Biochemist: What is the target, and where does the binder sit?

Structural biologist: It is a TriTu family immunity protein from Bacillales, possibly a single domain of it. The binder, an antibody Fv, covers a face of strands and adjoining loops where charged and nonpolar side chains mingle. All structures and binding effects here are computed predictions, not measurements.

Biochemist: The target sequence is: MLTLLKEWLSQNEKKLEGLGIKLDDLTYSVEGSPDPSLSVDHVSDSSMGRITVWSSKKIDIEVIDFNTGDTKLYEQKEITDDFPNFDLLLENYVKNMQ

The starting Fv, numbered sequentially along each chain, is: VH: EVKLQESGGGLVQPGGSLKLSCATSGFTISEYYMYWVRQTPEKRLEWVAYINFDNNNIYYPDTVKGRFTISRDNAKNTLYLQMSRLKSEDTAMYYCARGVFSEIFDYWGQGTTVTVSS VL: DIVLTQSPSSLSASLGDTITITCHASQNIYSRISWYQQKPGNIPKLLIYKRRYRFTGVPSRFSGSGSGTGFTLTISSLQPEDIATYYCQQDLTDPVTFGGGTKLEIK

Here is the predicted structure of the unmutated complex.
Amino acid sequence: MLTLLKEWLSQNEKKLEGLGIKLDDLTYSVEGSPDPSLSVDHVSDSSMGRITVWSSKKIDIEVIDFNTGDTKLYEQKEITDDFPNFDLLLENYVKNMQ
Amino acid sequence: EVKLQESGGGLVQPGGSLKLSCATSGFTISEYYMYWVRQTPEKRLEWVAYINFDNNNIYYPDTVKGRFTISRDNAKNTLYLQMSRLKSEDTAMYYCARGVFSEIFDYWGQGTTVTVSS
Amino acid sequence: DIVLTQSPSSLSASLGDTITITCHASQNIYSRISWYQQKPGNIPKLLIYKRRYRFTGVPSRFSGSGSGTGFTLTISSLQPEDIATYYCQQDLTDPVTFGGGTKLEIK
């Protein structure tokens, strides 16, 4: 799950930058976590975003307004597919980051 | 305008119980992680509980686990902390706080004082 | 638990000075640090999040830097209203932990 998200980021980096969405941080869970995670942060002129995936197939998606701190998007989902379509899962994320 | 206001603090003897309330306005409480954070007389800040937006993820540090219960009423935009078997170490100012990216506390309430003393 | 050690514990400075406060984490926390200001008799207020982003309404004389285990809050052009205790906080893992605070006084 973590590797799949990282691959999607690599494949979409230039597309996101063309939309004004820049990679800010990559953060892994502490070593030895029983449920390892990867968090990916993006920044744009309007928004700060975070995508977190866990090995247990959970995904959290957050977007906040950069100027006010108000929530623009908050989703918590469980992924049932071993090879999820991140283009579809992150469609609203990318829209709200613009 | 985001506002948080705690109430229900007071003086209580060891072993006693209190229920704190946090009235909120200017946001929808169910869209945020909500926290209780306390400040000791020594001015140390300590997290004591959080609850996520759907009430499925509730967490406590070991220092209060089994004694404190966080809950909320989304219809009333109110957060609660039920405290039982209180100890002198629980003496503090208790704040409710709103979290963004789960654990960045962007707004804090005014606080309510809990004093646990014989 | 991740321990945050703030330095110094207290500091006295003059109006117009530039000061720095440090926060050392017991392990790598990436950029997962926030800074809070608590003025005397008041509640904590968010200043800086994700090591370097100023929260809404925070003056540009406040800045944050660092990564990994070492982090710094810098306050330039000190003003009388900057009298406060400053706390760092990590959000990498539970339990969320805070530094011990740095009390700033102005001469």

Does VH D106W weaken or strengthen the association with the target?

Structural biologist: It is predicted to strengthen it. In CDR-H3, the aspartate only grazes target G69, whereas tryptophan lies against M48, N67, T68 and G69. Nearby, VH Y107 gains a hydrogen bond to the target T68 backbone. A broad ring probably covers this patch better than a small charged group. This design becomes the baseline.

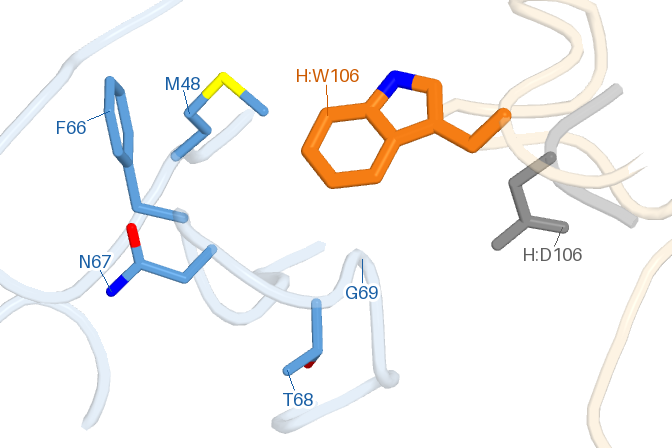
VH D106W, with the old side chain gray, the new one orange, and target M48, F66, N67, T68 and G69 blue. Dashes in these pictures mark polar contacts in a single prediction; the text follows the consensus of the predictions, so the two can differ.

Biochemist: True or false: compared with the baseline, VH Y33W changes binding very little.

Structural biologist: True, as modelled. Either ring at this CDR-H1 position merely brushes target Y74, so the extra bulk seems to go unused. The tyrosine stays.

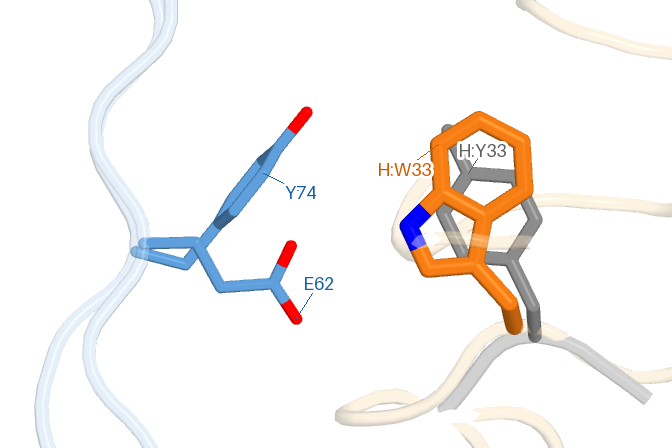
VH Y33W with target E62 and Y74.

Biochemist: Would VL Y53H compromise the binder's hold?

Structural biologist: Unlikely; the predicted hold stays about the same. Histidine preserves this CDR-L2 residue's hydrogen bond to target D24, while trading packing against D24 and F66 for M48. The exchange appears even, and the baseline stands.

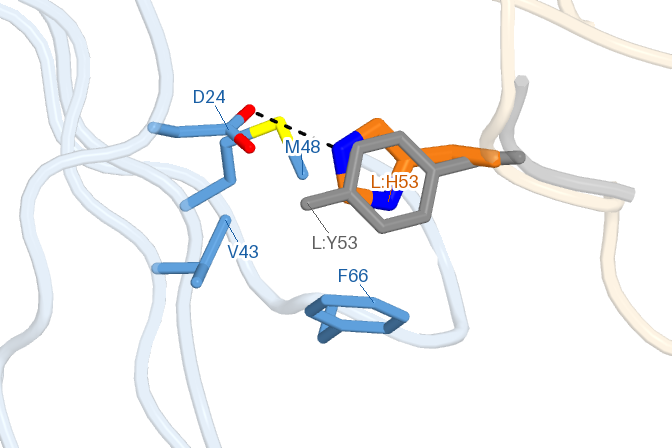
VL Y53H with target D24, V43, M48 and F66.

Biochemist: Do VH Y33W, VH N52R and VL R32L together weaken or strengthen the association?

Structural biologist: They weaken it greatly in the prediction. In CDR-H2, VH R52 gains a salt bridge to target D60 and hydrogen bonds to Y74 and Q76, while VH W33 remains marginal. In CDR-L1, VL L32 still meets target T27 but loses arginine's packing against R50 and hydrogen bond to S39. That loss is a plausible cause, though this design doesn't isolate it.

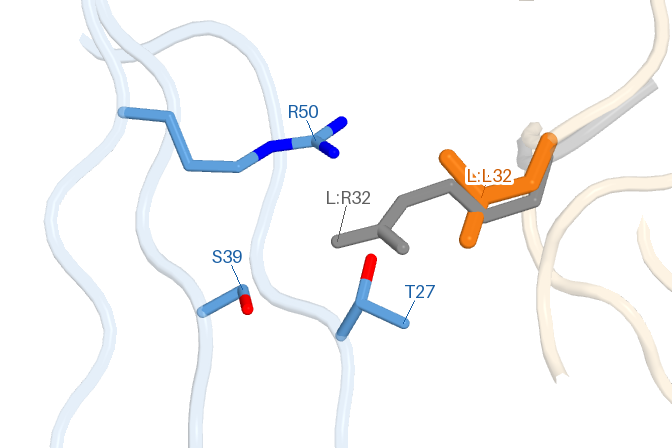
VL R32L with target T27, S39 and R50.

Biochemist: True or false: VL R32E makes little difference to binding.

Structural biologist: False; predicted binding deteriorates sharply. Glutamate replaces a like-charge pairing with target R50 with a salt bridge, but it also sits near the acidic D41 and gives up the packing against T27 and R50 and the bond to S39. Arginine's reach and fit apparently matter more than complementing one neighboring charge.

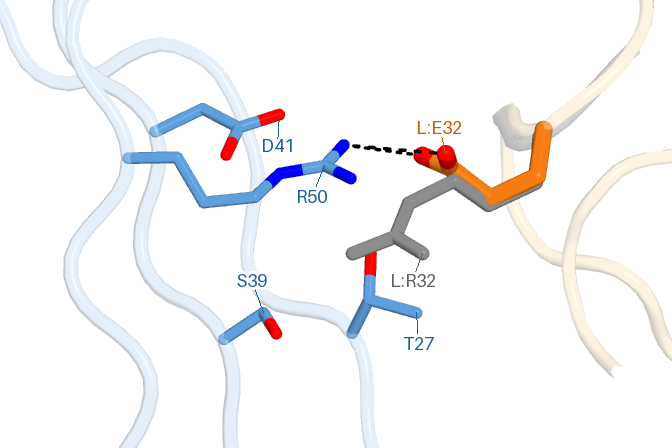
VL R32E with target T27, S39, D41 and R50.

Biochemist: Would combining VL Y49R, Y53N and L92I compromise the hold?

Structural biologist: Yes, the predicted loss is large. In the framework, VL R49 keeps contact with target M48 and forms salt bridges to D24 and D41, but approaches the positive R50. VL N53 loses tyrosine's grip on target D24 and F66, and VL I92, in CDR-L3, shifts from target V30 to T27. New salt bridges may be poor compensation for aromatic packing, but no single substitution can be blamed.

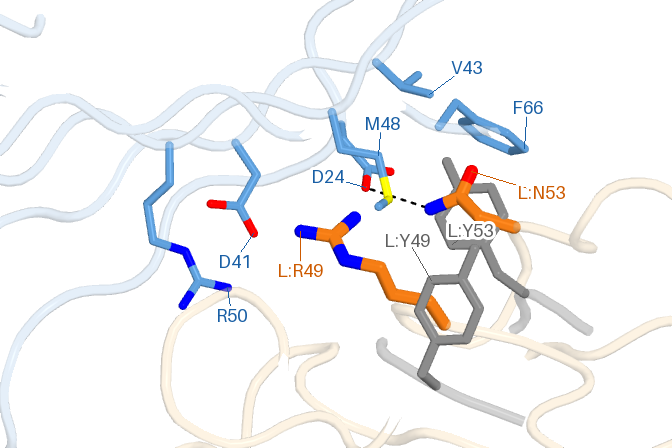
VL Y49R and Y53N with target D24, D41, V43, M48, R50 and F66.

Biochemist: Does a design with VH F101V, VH W106H and VL Y30F associate more weakly or more strongly?

Structural biologist: Far more weakly, by prediction. In the baseline, VH F101 in CDR-H3 rests on target M48, G49, R50, E62 and I64, VH W106 covers the adjacent loop, and VL Y30 in CDR-L1 meets target T27 and Y28. The variant cannot be placed reliably, so its contacts are unknown. Shrinking both CDR-H3 aromatics may remove central packing.

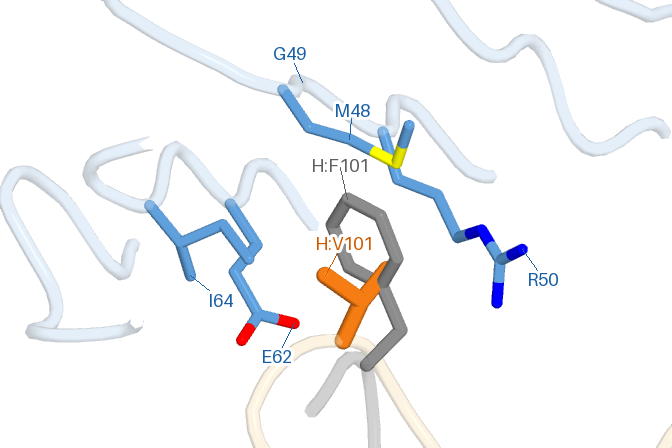
VH F101V with target M48, G49, R50, E62 and I64.

Biochemist: True or false: VH E31Q leaves binding much as it is.

Structural biologist: True, the predictions say. Glutamate and glutamine alike only skim target T71 from CDR-H1, so this charge seems to matter little.

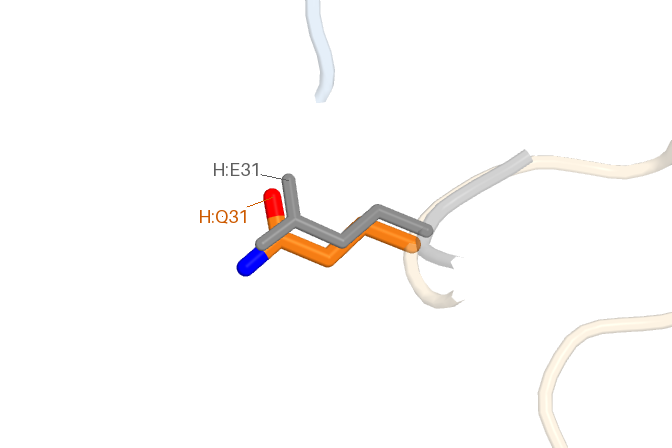
VH E31Q, with no target residue close enough to be drawn.

Biochemist: Would VH R98G with VL Y30E and R52S loosen the hold?

Structural biologist: Yes, it is expected to loosen severely. The substitutions remove the CDR-H3 arginine that pairs with target D70, the tyrosine lying against target T27 and Y28, and the CDR-L2 arginine that pairs with target D24 and D25. No dependable bound arrangement emerges. A more negative binder plausibly suits these acidic patches poorly, though the effects can't be separated.

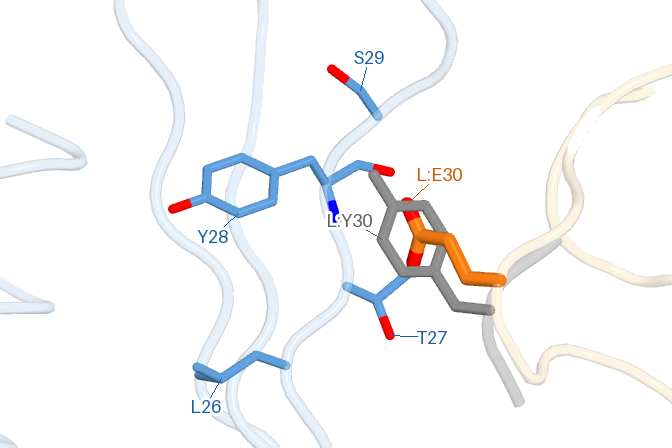
VL Y30E, laid onto the earlier design's pose, with target L26, T27, Y28 and S29.

Biochemist: Does VL R32H weaken or strengthen the association?

Structural biologist: It weakens the modelled association. Histidine contacts target T27 and hydrogen-bonds to it, but no longer engages S39 or R50. The shorter side chain probably cannot span the surface that arginine does.

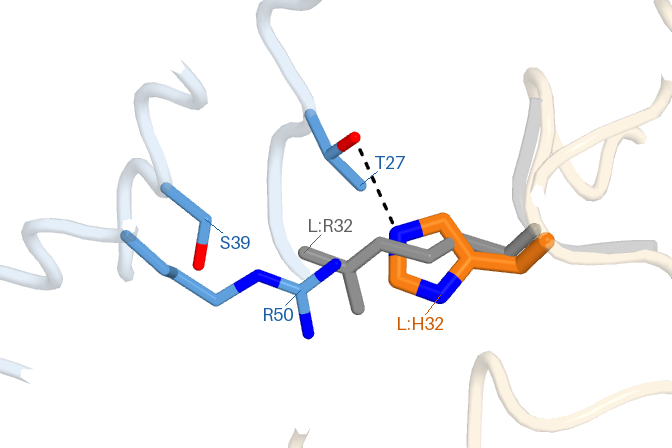
VL R32H with target T27, S39 and R50.

Biochemist: True or false: VH V100Y hardly changes binding.

Structural biologist: False; computed binding deteriorates. Like valine, tyrosine at this CDR-H3 position sits against target I64 and G69, and it adds a hydrogen bond to the G69 backbone. However, VH W106 and Y107 lose their contacts with target T68, and VL R52 loses its salt bridge to target D25. The larger ring may unsettle its neighbors.

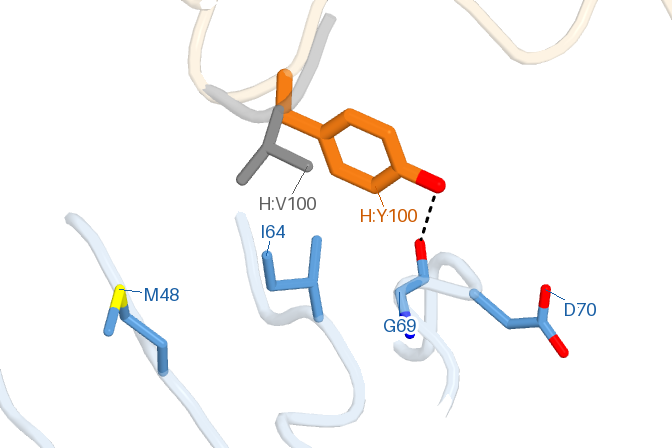
VH V100Y with target M48, I64, G69 and D70.

Biochemist: Would VH F53P, VH E103G and VL L92Y compromise the hold?

Structural biologist: Unlikely; the hold is predicted to tighten. VL Y92 keeps leucine's contact with target V30, adds T27, and hydrogen-bonds to the backbone of Y28, S29 and V30. In CDR-H2, VH P53 meets target Y74 as phenylalanine does, while VH position 103, in CDR-H3, makes no lasting contact either way. Elsewhere, VH E31, Y33 and N56 gain hydrogen bonds to target T71, E62 and Q76, respectively. Tyrosine's pairing of a ring with a hydroxyl is an attractive explanation, but proline and glycine could also help by reshaping their loops. All three substitutions enter the baseline.

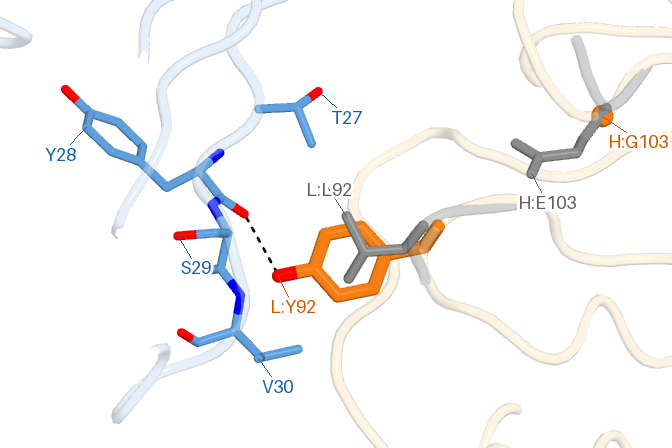
VL L92Y and VH E103G with target T27, Y28, S29 and V30.

Biochemist: Do VH Y32R, VH P53F and VL R32Y weaken or strengthen the association?

Structural biologist: They are predicted to weaken it greatly. In CDR-H1, VH Y32 lies against target D70 and T71 and bonds to the T71 backbone, whereas arginine scarcely reaches T71. The restored VH F53 lacks proline's contact with target Y74. VL Y32 retains packing against target T27 and R50, so the visible losses fall mainly in VH, though that doesn't clear the VL substitution.

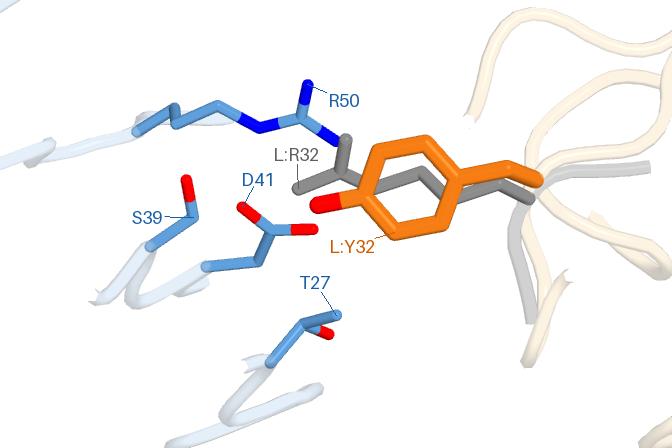
VL R32Y with target T27, S39, D41 and R50.

Biochemist: True or false: VH Y32A alone changes binding very little.

Structural biologist: False; modelled binding declines. Alanine loses the contacts with target D70 and T71, and the hydrogen bonds from VH E31, Y33 and N56 disappear too. VH R98 picks up a bond to target T71, apparently not enough to compensate. The tyrosine probably helps seat this side of the Fv.

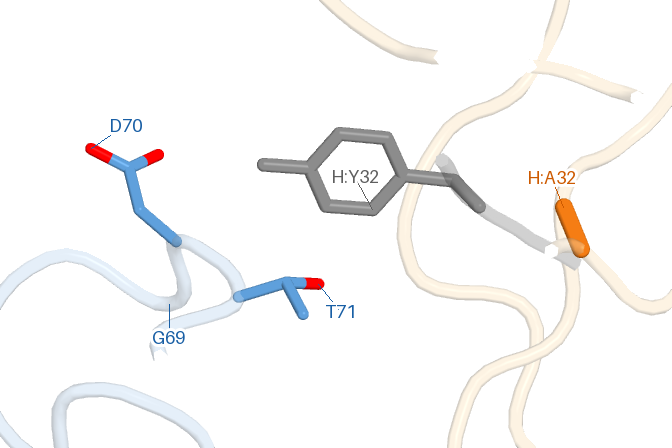
VH Y32A with target G69, D70 and T71.

Biochemist: Would VH F101V by itself compromise the hold?

Structural biologist: Yes, severely, according to the prediction. Valine still reaches target R50 and E62 but loses M48, G49 and I64, and VH Y33 and N56 lose their target contacts. With the substitution now isolated, it seems that being nonpolar is not enough here: the patch calls for the ring's breadth.

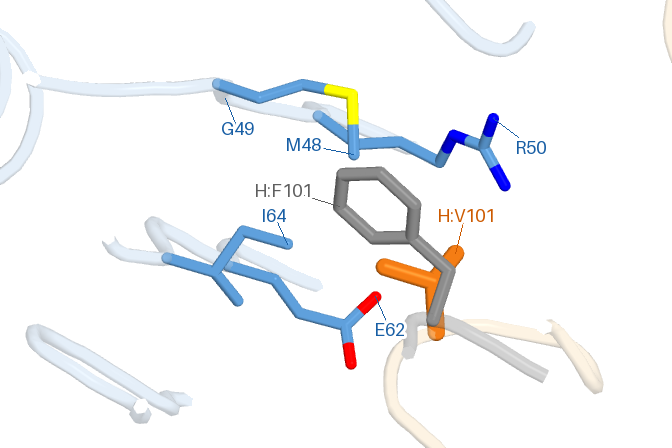
VH F101V with target M48, G49, R50, E62 and I64.

Biochemist: Does VH N52R weaken or strengthen the association?

Structural biologist: Neither, as computed. Asparagine only grazes target Y74 and Q76. Arginine forms a salt bridge to target D60, but VH N56 loses its hydrogen bond to target Q76, perhaps cancelling the gain. The baseline is unchanged.

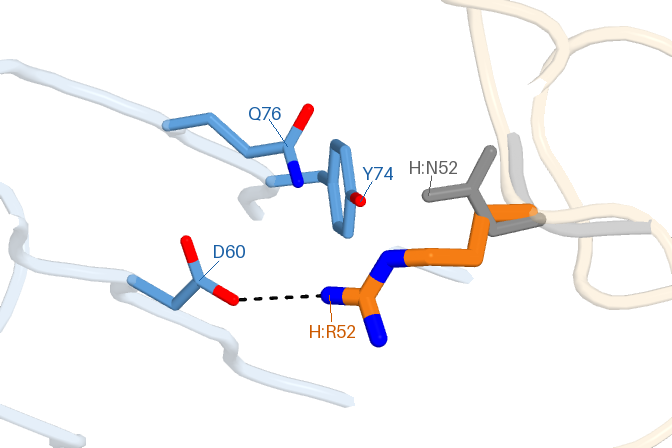
VH N52R with target D60, Y74 and Q76.

Biochemist: Which design is best overall?

Structural biologist: The one carrying VH F53P, E103G and D106W with VL L92Y. It is predicted to bind far better than the start, with a confidently modelled interface.

Its sequence is: VH: EVKLQESGGGLVQPGGSLKLSCATSGFTISEYYMYWVRQTPEKRLEWVAYINPDNNNIYYPDTVKGRFTISRDNAKNTLYLQMSRLKSEDTAMYYCARGVFSGIFWYWGQGTTVTVSS VL: DIVLTQSPSSLSASLGDTITITCHASQNIYSRISWYQQKPGNIPKLLIYKRRYRFTGVPSRFSGSGSGTGFTLTISSLQPEDIATYYCQQDYTDPVTFGGGTKLEIK

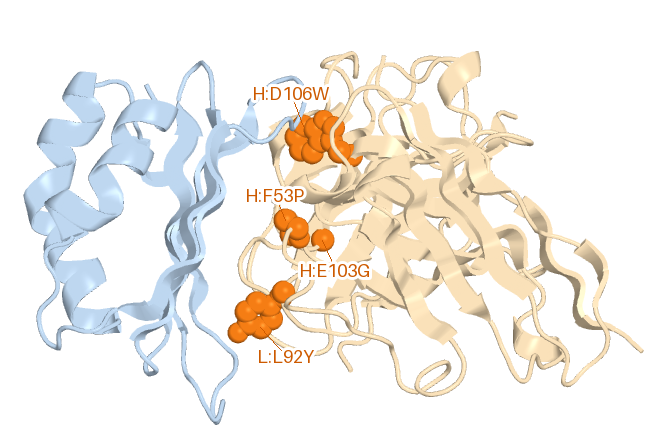
The whole final complex, with the target pale blue, the binder pale orange, and side chains that differ from the start as orange spheres.

Biochemist: So what does this target want from a binder?

Structural biologist: The predictions favor an aromatic center in CDR-H3: VH F101 over target M48, G49 and I64, and VH W106 against target M48, T68 and G69, with a compact valine at VH 100. On the flanks, they favor tyrosine at VH 32 against target D70 and T71, and arginine at VL 32 across target T27 and R50, despite the like charge.

With less certainty, because the evidence comes from combined substitutions, they favor VL Y92 along the target backbone together with VH P53 and G103, rings at VL 49 and 53, and arginines at VH 98 and VL 52 facing the target's aspartates. The substitutions tried singly at VH 31, 33 and 52 and VL 53 make little predicted difference.

They disfavor shrinking the central aromatics, enlarging VH 100 to tyrosine, and giving up established packing for a new salt bridge or hydrogen bond.